Scientist: The target is a RES domain-containing protein from Limimaricola.

Target sequence: MTRRAEFLRPFAGRFWRICVEGIDPLSTVTSPEGRFHHDGQPALYASLSPEGAGVALASYVTPEDPPRLVWPLDLATTALADLRRARICTGLGIDPDDLVARRAMDRAAGRPARSWRASDRLRDLGATGAIYPSRKSPEHAHLVLFAATGLRCAGPPRAWRLPRA

Starting minibinder: GPENRDFLRRILYFAIKRLRSEGRLTEAAQSARLAPEDIERILGPDVDASSDVLLDALERKGIDVLEFVDANGLDLDDDESFNPYQ

In silico complex, binder last:
Amino acid sequence: MTRRAEFLRPFAGRFWRICVEGIDPLSTVTSPEGRFHHDGQPALYASLSPEGAGVALASYVTPEDPPRLVWPLDLATTALADLRRARICTGLGIDPDDLVARRAMDRAAGRPARSWRASDRLRDLGATGAIYPSRKSPEHAHLVLFAATGLRCAGPPRAWRLPRA
Amino acid sequence: GPENRDFLRRILYFAIKRLRSEGRLTEAAQSARLAPEDIERILGPDVDASSDVLLDALERKGIDVLEFVDANGLDLDDDESFNPYQ
């Protein structure tokens, strides 16, 4: 097992994604940038729990928005980095503080986001994605995938209700 | 730069949506001491247009956009973990 293979591991697990009704939950994002993508790079975001997905989205959604669905997803992938673990971050040359840095601060100033250093590193190393801690809610964790490969719907979606703030 | 402006406008788009939904938009604009004619335009129904007006008004006042957002108790980082349109 190479040193890279020690930190980028085969992984299988369940994740949750909240999408506007009618959006394919297996599609990568259409936005030009986010926490772990820039310049139109492919990315797909999900959470390790439906509650965590709701926490990440709650600041942006109002009751006037179109209905959203909660999709259970199953992943089977080949090179996932669990960045919740300090040994994995260190082994991959990733600063864990970059994962939770406020992107808005850098982007408002016209700087690249600190989190892009981590995702650029991962993409260069051939990672298929990563699990990372939630900036807003440290008891939650999220998933980023750099392609939808290995992802499938695990069952029917459910209606998502806006959590109370 | 123009890319910086687009990012800031998107932040204000979500701020206006949230503040309007909570009935706090007028108070937020008044607390920033925006001109009455700007406040009237910001209260219009088109959130995209309102975000442009708010951005211009904050710039004229020399008010930092993230300071405005933070002062109103919002934690907006622009769709980093989830695309709010998906």
């Amino acid at each position: 097992m190479t040193r890279r293979a020690e930190f980028l591991r085969p992984f299988a697990g369940r994740f949750w994604r909240i999408c506007v009704e009618g959006i394919d939950p297996l599609s990568t994002v259409t936005s030009p940038e986010g926490r772990f993508h820039h310049d139109g790079q492919p990315a797909l975001y999900a959470s390790l729990s439906p509650e965590g997905a709701g926490v990440a989205l709650a600041s942006y959604v109002t009751p006037e928005d179109p209905p959203r669905l909660v999709w259970p997803l199953d992943l089977a992938t080949t090179a996932l980095a669990d960045l919740r673990r300090a040994r994995i971050c260190t082994g991959l040359g990733i600063d864990p503080d970059d994962l939770v840095a406020r992107r808005a601060m850098d982007r408002a100033a016209g700087r690249p986001a600190r989190s892009w250093r981590a995702s650029d590193r991962l993409r260069d190393l051939g990672a298929t994605g990563a699990i990372y801690p939630s900036r807003k809610s440290p008891e939650h964790a999220h998933l980023v995938l750099f392609a939808a490969t290995g992802l499938r719907c695990a069952g029917p979606p459910r209606a998502w209700r806006l959590p109370r703030a | 730069g123009p890319e910086n402006r687009d990012f800031l406008r998107r932040i204000l788009y979500f701020a206006i949506k949230r503040l309007r939904s909570e009935g706090r938009l007028t108070e937020a604009a008044q607390s920033a001491r925006l001109a009455p004619e700007d406040i009237e335009r910001i209260l219009g129904p088109d959130v995209d247009a309102s975000s442009d007006v708010l951005l211009d008004a904050l710039e004229r006042k020399g008010i930092d956009v993230l300071e405005f957002v933070d002062a109103n108790g919002l934690d907006l980082d622009d769709d980093e973990s989830f695309n709010p349109y998906q």

Colleague: All structures and outcomes here are computed predictions, not measurements.

Scientist: Does Lys17Tyr, in the binder's first helix, favour or disfavour binding?

Colleague: It is predicted to disfavour binding strongly. Lysine forms a salt bridge with target Asp65, hydrogen-bonds to the Tyr60 backbone and rests against Thr62. Tyrosine lies against target Thr62 and Pro63 but makes neither polar link, which probably explains the loss. The starting design remains the parent sequence, on which mutations are made.

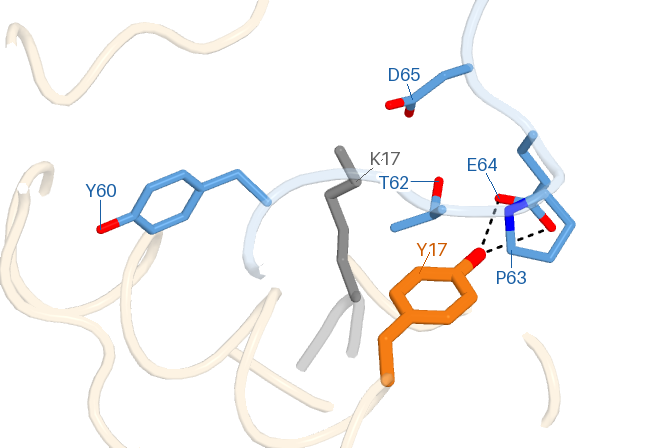
Lys17Tyr near target Tyr60, Thr62 and Asp65, with the old side chain gray, the new one orange and target residues blue. Throughout, dashed lines are the polar contacts of just the one model drawn; the description keeps to bonds found in a majority of the models.

Scientist: Does Leu8Trp + Phe14Ile + Glu80Tyr + Gln86Thr bind more tightly or more loosely than the parent sequence?

Colleague: More loosely, in the prediction. Binder positions 8 and 14 still touch target Ala108 and Tyr60 respectively. In the binder's tail loop, Tyr80 gains contacts around target Tyr45, Ala56 and His142, while Thr86 only grazes Ile23. The pose shifts, and binder Lys17, Arg18 and Asp77 lose hydrogen bonds. No single mutation can be blamed.

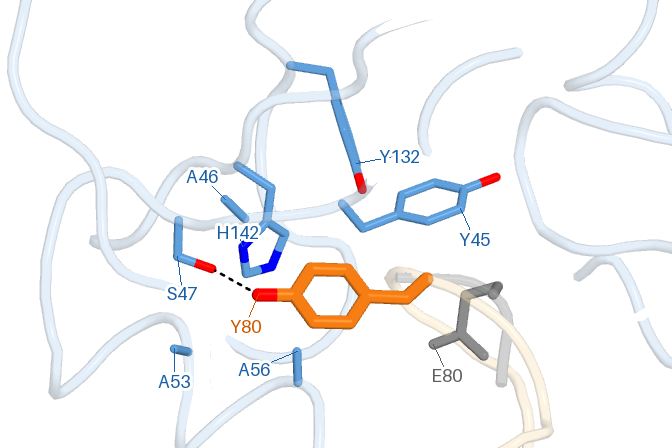
Glu80Tyr among target Tyr45, Ser47, Ala56 and His142.

Scientist: Does Gln86Glu improve affinity?

Colleague: No, predicted affinity is steady. The binder's last residue trades contact with target Ile23 for a hydrogen bond to Thr30, apparently an even exchange, and the mutation is not kept.

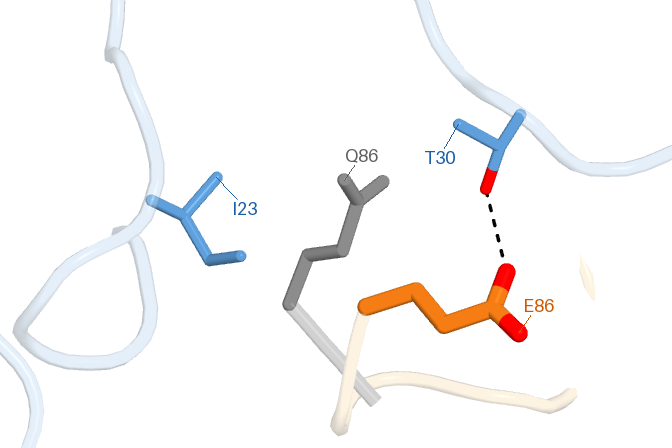
Gln86Glu near target Ile23 and Thr30, with the old binder laid onto the new pose.

Scientist: Is Ser81Phe likely to hurt the interaction?

Colleague: No, the modelled interaction stays about the same. This tail serine only brushes the target near Tyr45 and His142, and phenylalanine scarcely reaches Arg103. A large ring presumably adds little without a surface to bury it against. Serine stays.

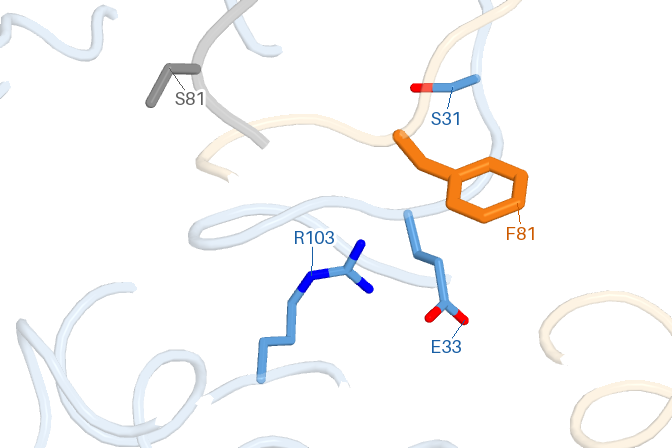
Ser81Phe near target Ser31, Glu33 and Arg103, with the old binder laid onto the new pose.

Scientist: Is Phe7Trp + Arg18Glu + Leu66Phe + Asp78Leu deleterious to binding?

Colleague: Yes, it is predicted to be severely deleterious. This variant cannot be placed reliably, so only the old contacts offer clues. Binder Phe7 and Leu66 cover target Ala104 and Ala108, binder Arg18 bonds to the target backbone, and binder Asp78 pairs with target Arg103. Crowding and lost polar links could both contribute.

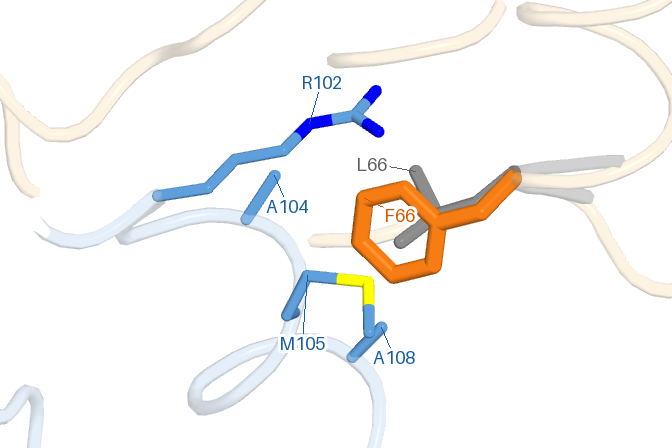
Leu66Phe beside target Ala104, Met105 and Ala108, with the variant laid onto the earlier design's pose.

Scientist: Would Asp75Ile outcompete the parent sequence for the target?

Colleague: Plausibly not; they are predicted to be evenly matched. The loop aspartate has a salt bridge to target Arg135 and a backbone hydrogen bond to Lys136, whereas isoleucine's backbone bonds to Ser59. That salt bridge seems dispensable, though aspartate is retained.

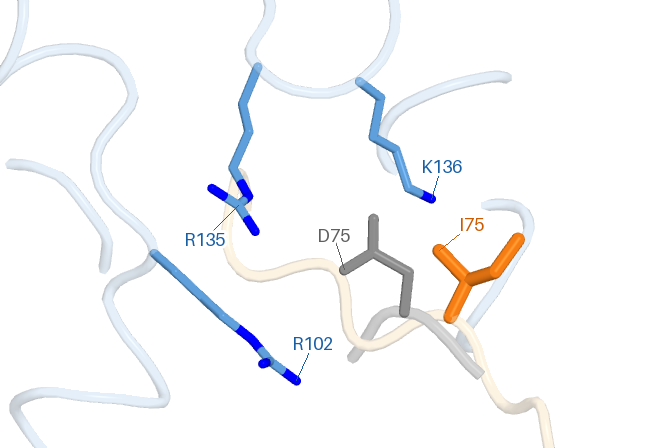
Asp75Ile near target Arg102, Arg135 and Lys136.

Scientist: Does Phe82Trp favour or disfavour binding?

Colleague: It does neither in the prediction. Phenylalanine in the tail contacts target Ala46, Ser47, Ala53, Ala56 and Leu57, while tryptophan lies against Leu57 and Tyr60. Either surface appears to suit an aromatic ring, and the parent sequence stands.

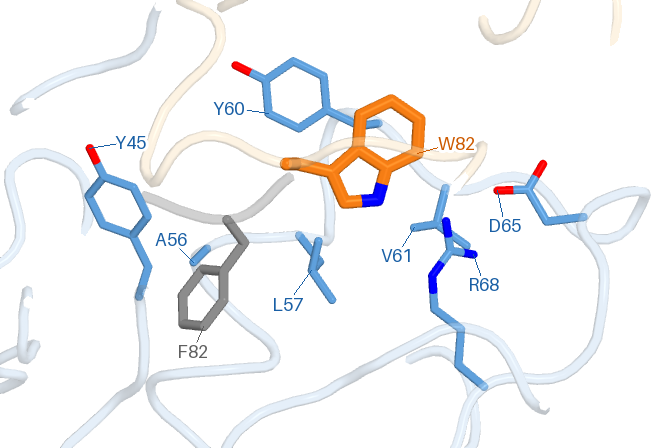
Phe82Trp near target Ala56, Leu57 and Tyr60.

Scientist: Does the Ser21Arg variant hold the target more tightly or more loosely?

Colleague: It is expected to bind more loosely. Serine, in the first helix, simply touches target Thr62. Arginine reaches the backbone of target Ala58 and Val61, but binder Arg18 loses its bonds to those same residues and the pose shifts. The new arginine seems to displace a neighbour that already served the site.

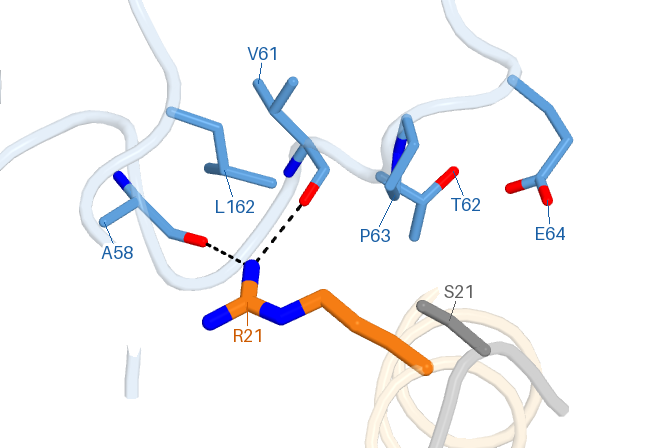
Ser21Arg beside target Ala58, Val61, Thr62 and Pro63.

Scientist: Does Asn4Gln + Ser50Ala + Phe82Tyr + Asn83Asp improve affinity?

Colleague: Yes, predicted affinity improves, and this becomes the parent sequence. Binder Asp83 hydrogen-bonds to target Thr30, where asparagine touched Val29, and the ring at binder position 82 moves to target Tyr60. Binder Gln4 touches target Gly110 instead of bonding to the Arg107 and Ala108 backbone. Position 50, in the binder's fourth helix, makes no lasting contact either way. The new hydrogen bond may help, but the credit belongs to the set.

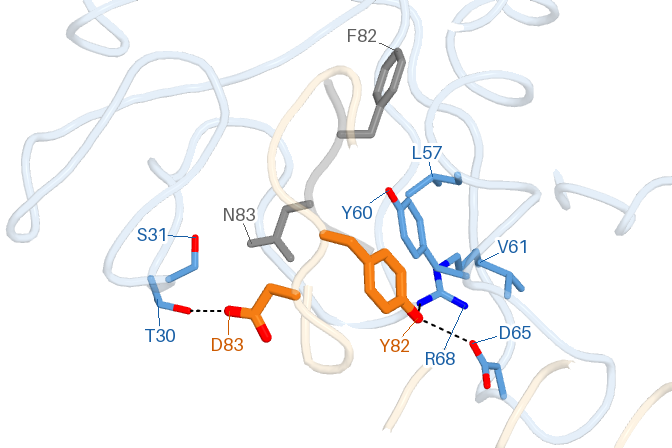
Phe82Tyr + Asn83Asp near target Thr30, Leu57 and Tyr60, with the old binder laid onto the new pose.

Scientist: Is Phe7Arg likely to hurt the interaction?

Colleague: Yes, it is predicted to hurt badly. From the first helix, phenylalanine covers Ala104, Arg107 and Ala108 on a target helix. Arginine keeps only the Arg107 contact and brings positive charges together. Lost nonpolar packing and repulsion are both likely causes.

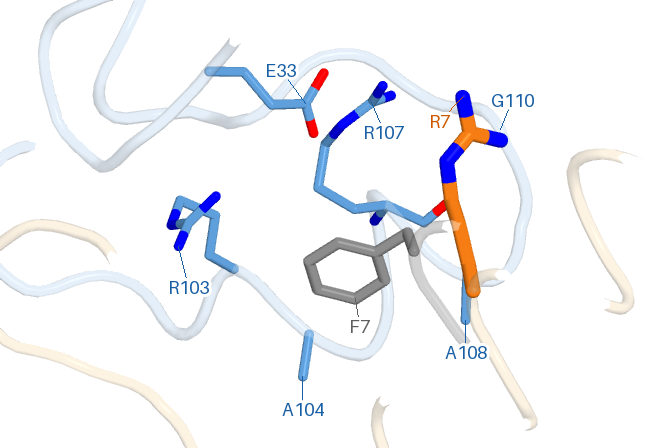
Phe7Arg facing target Ala104, Arg107 and Ala108.

Scientist: Is Glu80Phe deleterious to binding?

Colleague: No, it is computed to be advantageous, and it joins the parent sequence. Both residues make a backbone-to-backbone hydrogen bond with target Arg35 and touch Tyr45 and Ala56, but the ring also reaches Ala46 and His142. This pocket of alanines and rings probably prefers an aromatic group to a carboxylate, which is costly to take out of water.

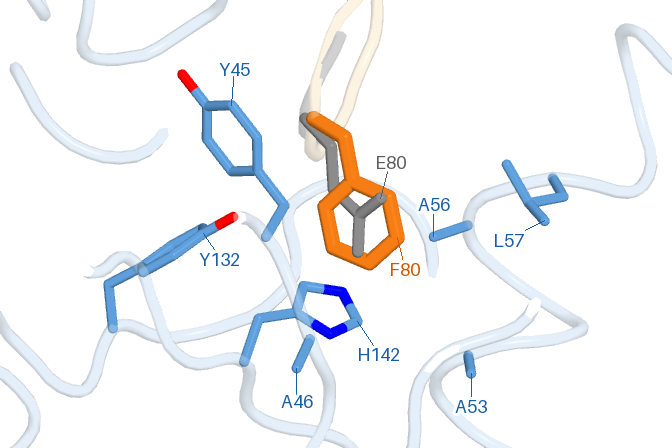
Glu80Phe among target Tyr45, Ala46, Ala56 and His142.

Scientist: Would Tyr85Lys outcompete this parent sequence?

Colleague: Plausibly not; the predictions put them level, so tyrosine stays. Both tail residues pair with the backbone of target Val20 and touch Ile23. Lysine adds hydrogen bonds to target Ser27 and Thr28, but others disappear elsewhere, perhaps cancelling the gain.

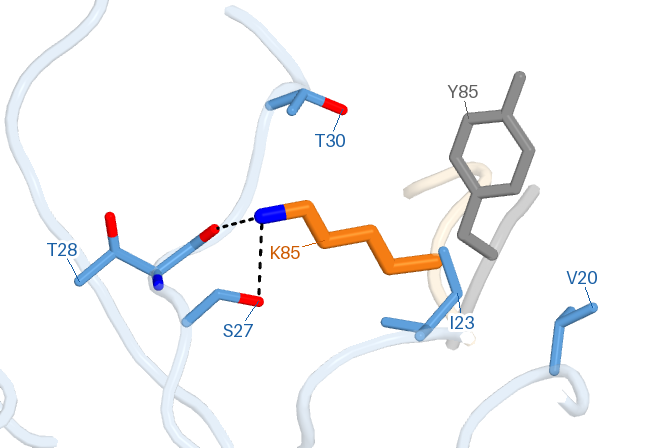
Tyr85Lys near target Val20, Ile23, Ser27 and Thr28.

Scientist: Does Phe7Asp + Leu8Arg + Asp83Tyr + Gln86Trp favour or disfavour binding?

Colleague: It heavily disfavours binding, as modelled. Binder Asp7 loses the ring's contacts with target Ala104 and Ala108 and sits near the similarly charged Glu33. In the tail, Tyr83 and Trp86 give up hydrogen bonds to lean on target Arg68 and Val29 respectively. Losing binder Phe7 is a reasonable suspect, given Phe7Arg, but this variant does not isolate it.

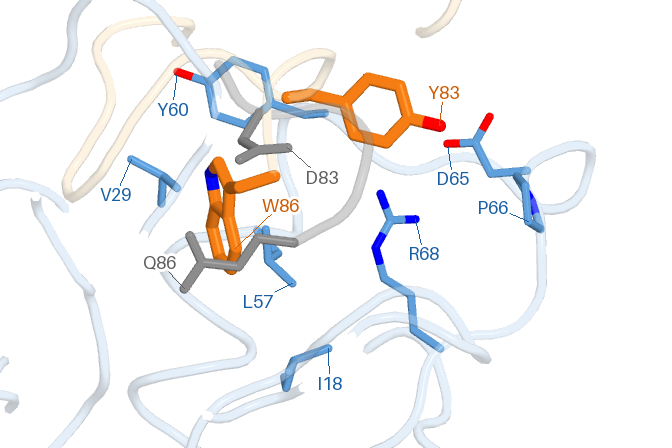
Asp83Tyr + Gln86Trp near target Val29, Leu57 and Arg68.

Scientist: With Leu66Met, in the binder's fifth helix, is binding tighter or looser?

Colleague: Tighter, by prediction, and the mutation is carried forward. Methionine touches the same target residues as leucine: Ala104, Met105 and Ala108. Elsewhere, binder Gln86 gains contact with target Arg17. A flexible, unbranched chain may fit the patch better, but the contacts do not clearly explain the gain.

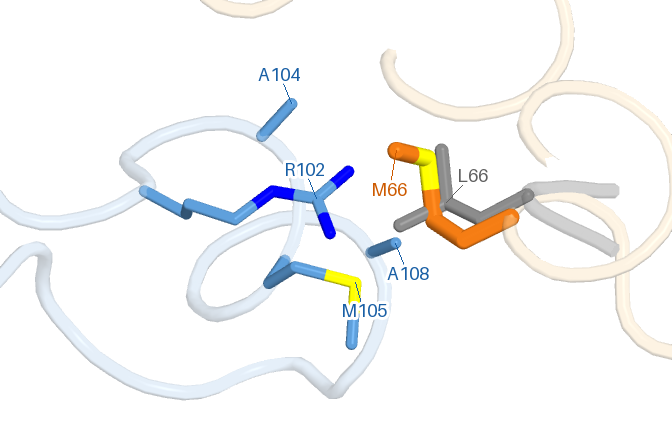
Leu66Met against target Ala104, Met105 and Ala108.

Scientist: Does Phe80Tyr improve affinity?

Colleague: No, computed affinity holds steady, and phenylalanine remains. Tyrosine keeps the pocket contacts, touches target Leu57 and adds a hydrogen bond to Ser47. That bond may only repay the cost of burying a hydroxyl, suggesting that the ring is what counts.

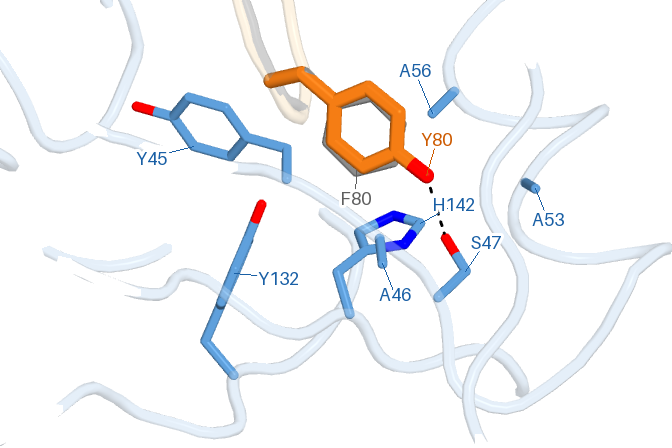
Phe80Tyr among target Tyr45, Ser47, Ala56 and His142.

Scientist: Is Gln4Tyr + Asp70Trp + Asp77Gln + Ser81Phe likely to hurt the interaction?

Colleague: Yes, the predicted damage is large, and no dependable binding arrangement emerges. In the parent sequence, Asp70 and Asp77 both pair with target Arg102, and Asp77 also bonds to the backbone of target Arg103 and Ala104. Binder Gln4 and Ser81 hydrogen-bond to target Ala108 and Ser31 respectively. Removing the acids is a plausible cause. Ser81Phe was neutral alone, though in an earlier parent sequence.

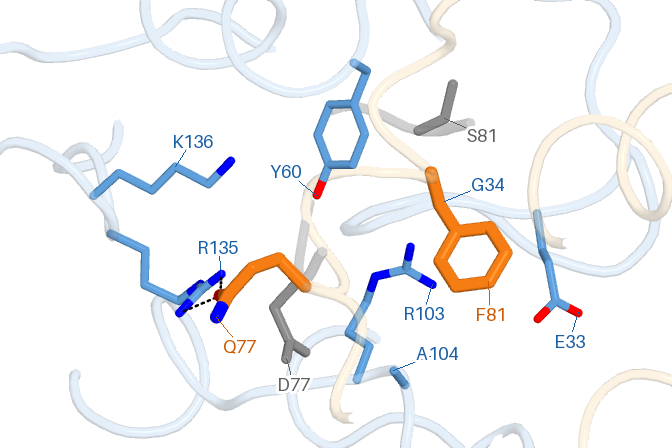
Asp77Gln + Ser81Phe near target Glu33, Arg103, Ala104 and Arg135.

Scientist: Is Leu8Ile + Arg18Leu + Asp78Gly + Tyr82Gln deleterious?

Colleague: Yes, it is expected to weaken binding. Binder Ile8 still touches target Ala108, but Leu18 cannot reproduce arginine's hydrogen bonds to the backbone of target Ala58, Ser59 and Val61. Binder Gly78 lacks the salt bridge to target Arg103, and binder Gln82 loses contact with target Tyr60. Any of these losses could matter.

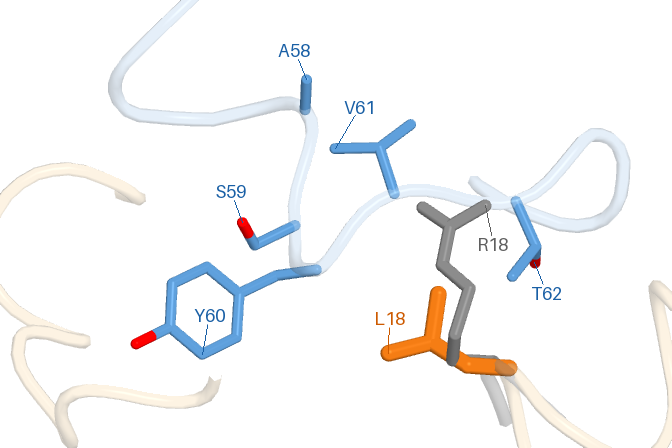
Arg18Leu beside target Ala58, Ser59 and Val61.

Scientist: Would Asp78Gln outcompete the parent sequence?

Colleague: No, it is predicted to lose by a wide margin. Glutamine keeps the loop's backbone bond to target Arg35, but loses the Arg103 salt bridge and merely touches Tyr60 instead of bonding to it. Binder Asp79, Tyr82 and Tyr85 also lose contacts, so the aspartate may help position the tail. Charge may not be everything, since the variant containing Asp78Gly suffered less.

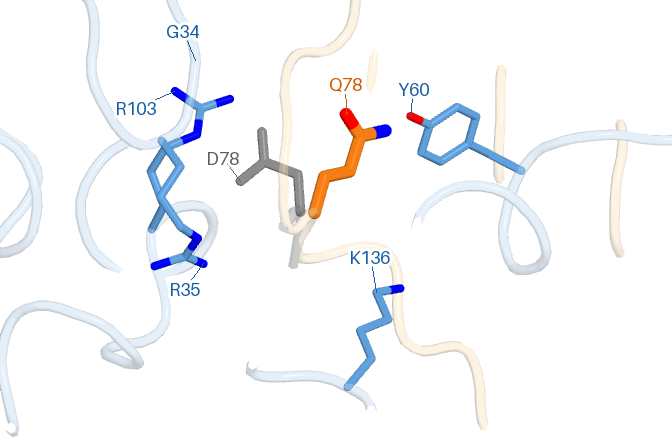
Asp78Gln near target Arg35, Tyr60 and Arg103.

Scientist: Which design is best overall?

Colleague: The one carrying Asn4Gln + Ser50Ala + Leu66Met + Glu80Phe + Phe82Tyr + Asn83Asp. It is predicted to bind far better than the starting design, with a confidently modelled interface.

Final sequence: GPEQRDFLRRILYFAIKRLRSEGRLTEAAQSARLAPEDIERILGPDVDAASDVLLDALERKGIDVMEFVDANGLDLDDDFSYDPYQ

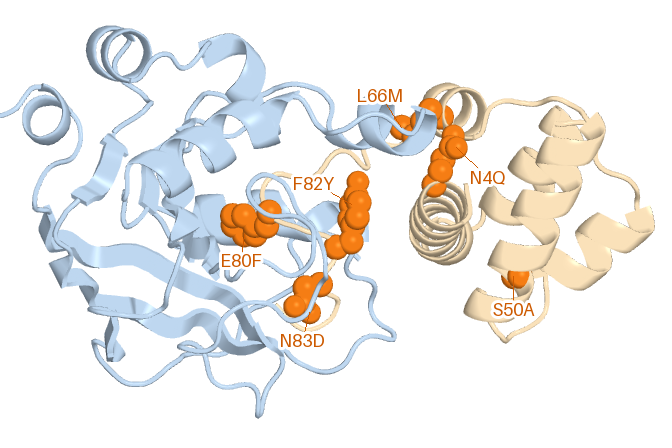
The whole final complex, with the target pale blue, the binder pale orange and side chains that differ from the start as orange spheres.

Scientist: What does this target want from a binder?

Colleague: The predictions favour nonpolar cover over target Ala104, Met105 and Ala108, supplied by binder Phe7, Leu8 and Met66. Further along the binder's first helix, they favour Lys17 pairing with target Asp65, and probably Arg18 donating hydrogen bonds to the target backbone around Ala58.

In the binder's tail, they favour Asp78 against target Arg103 and an aromatic ring at position 80, phenylalanine or tyrosine, in the pocket lined by target Tyr45, Ala46, Ala56 and His142. Binder Asp70 and Asp77 facing target Arg102 also look useful, as do binder Tyr82 and Asp83, though that evidence comes from combined mutations. Binder positions 75, 81, 82, 85 and 86 each tolerate a single substitution without benefit.

The predictions argue against putting a charge at binder position 7, replacing Lys17 with tyrosine, removing the acid at 78, or adding an arginine at 21 that competes for Arg18's partners.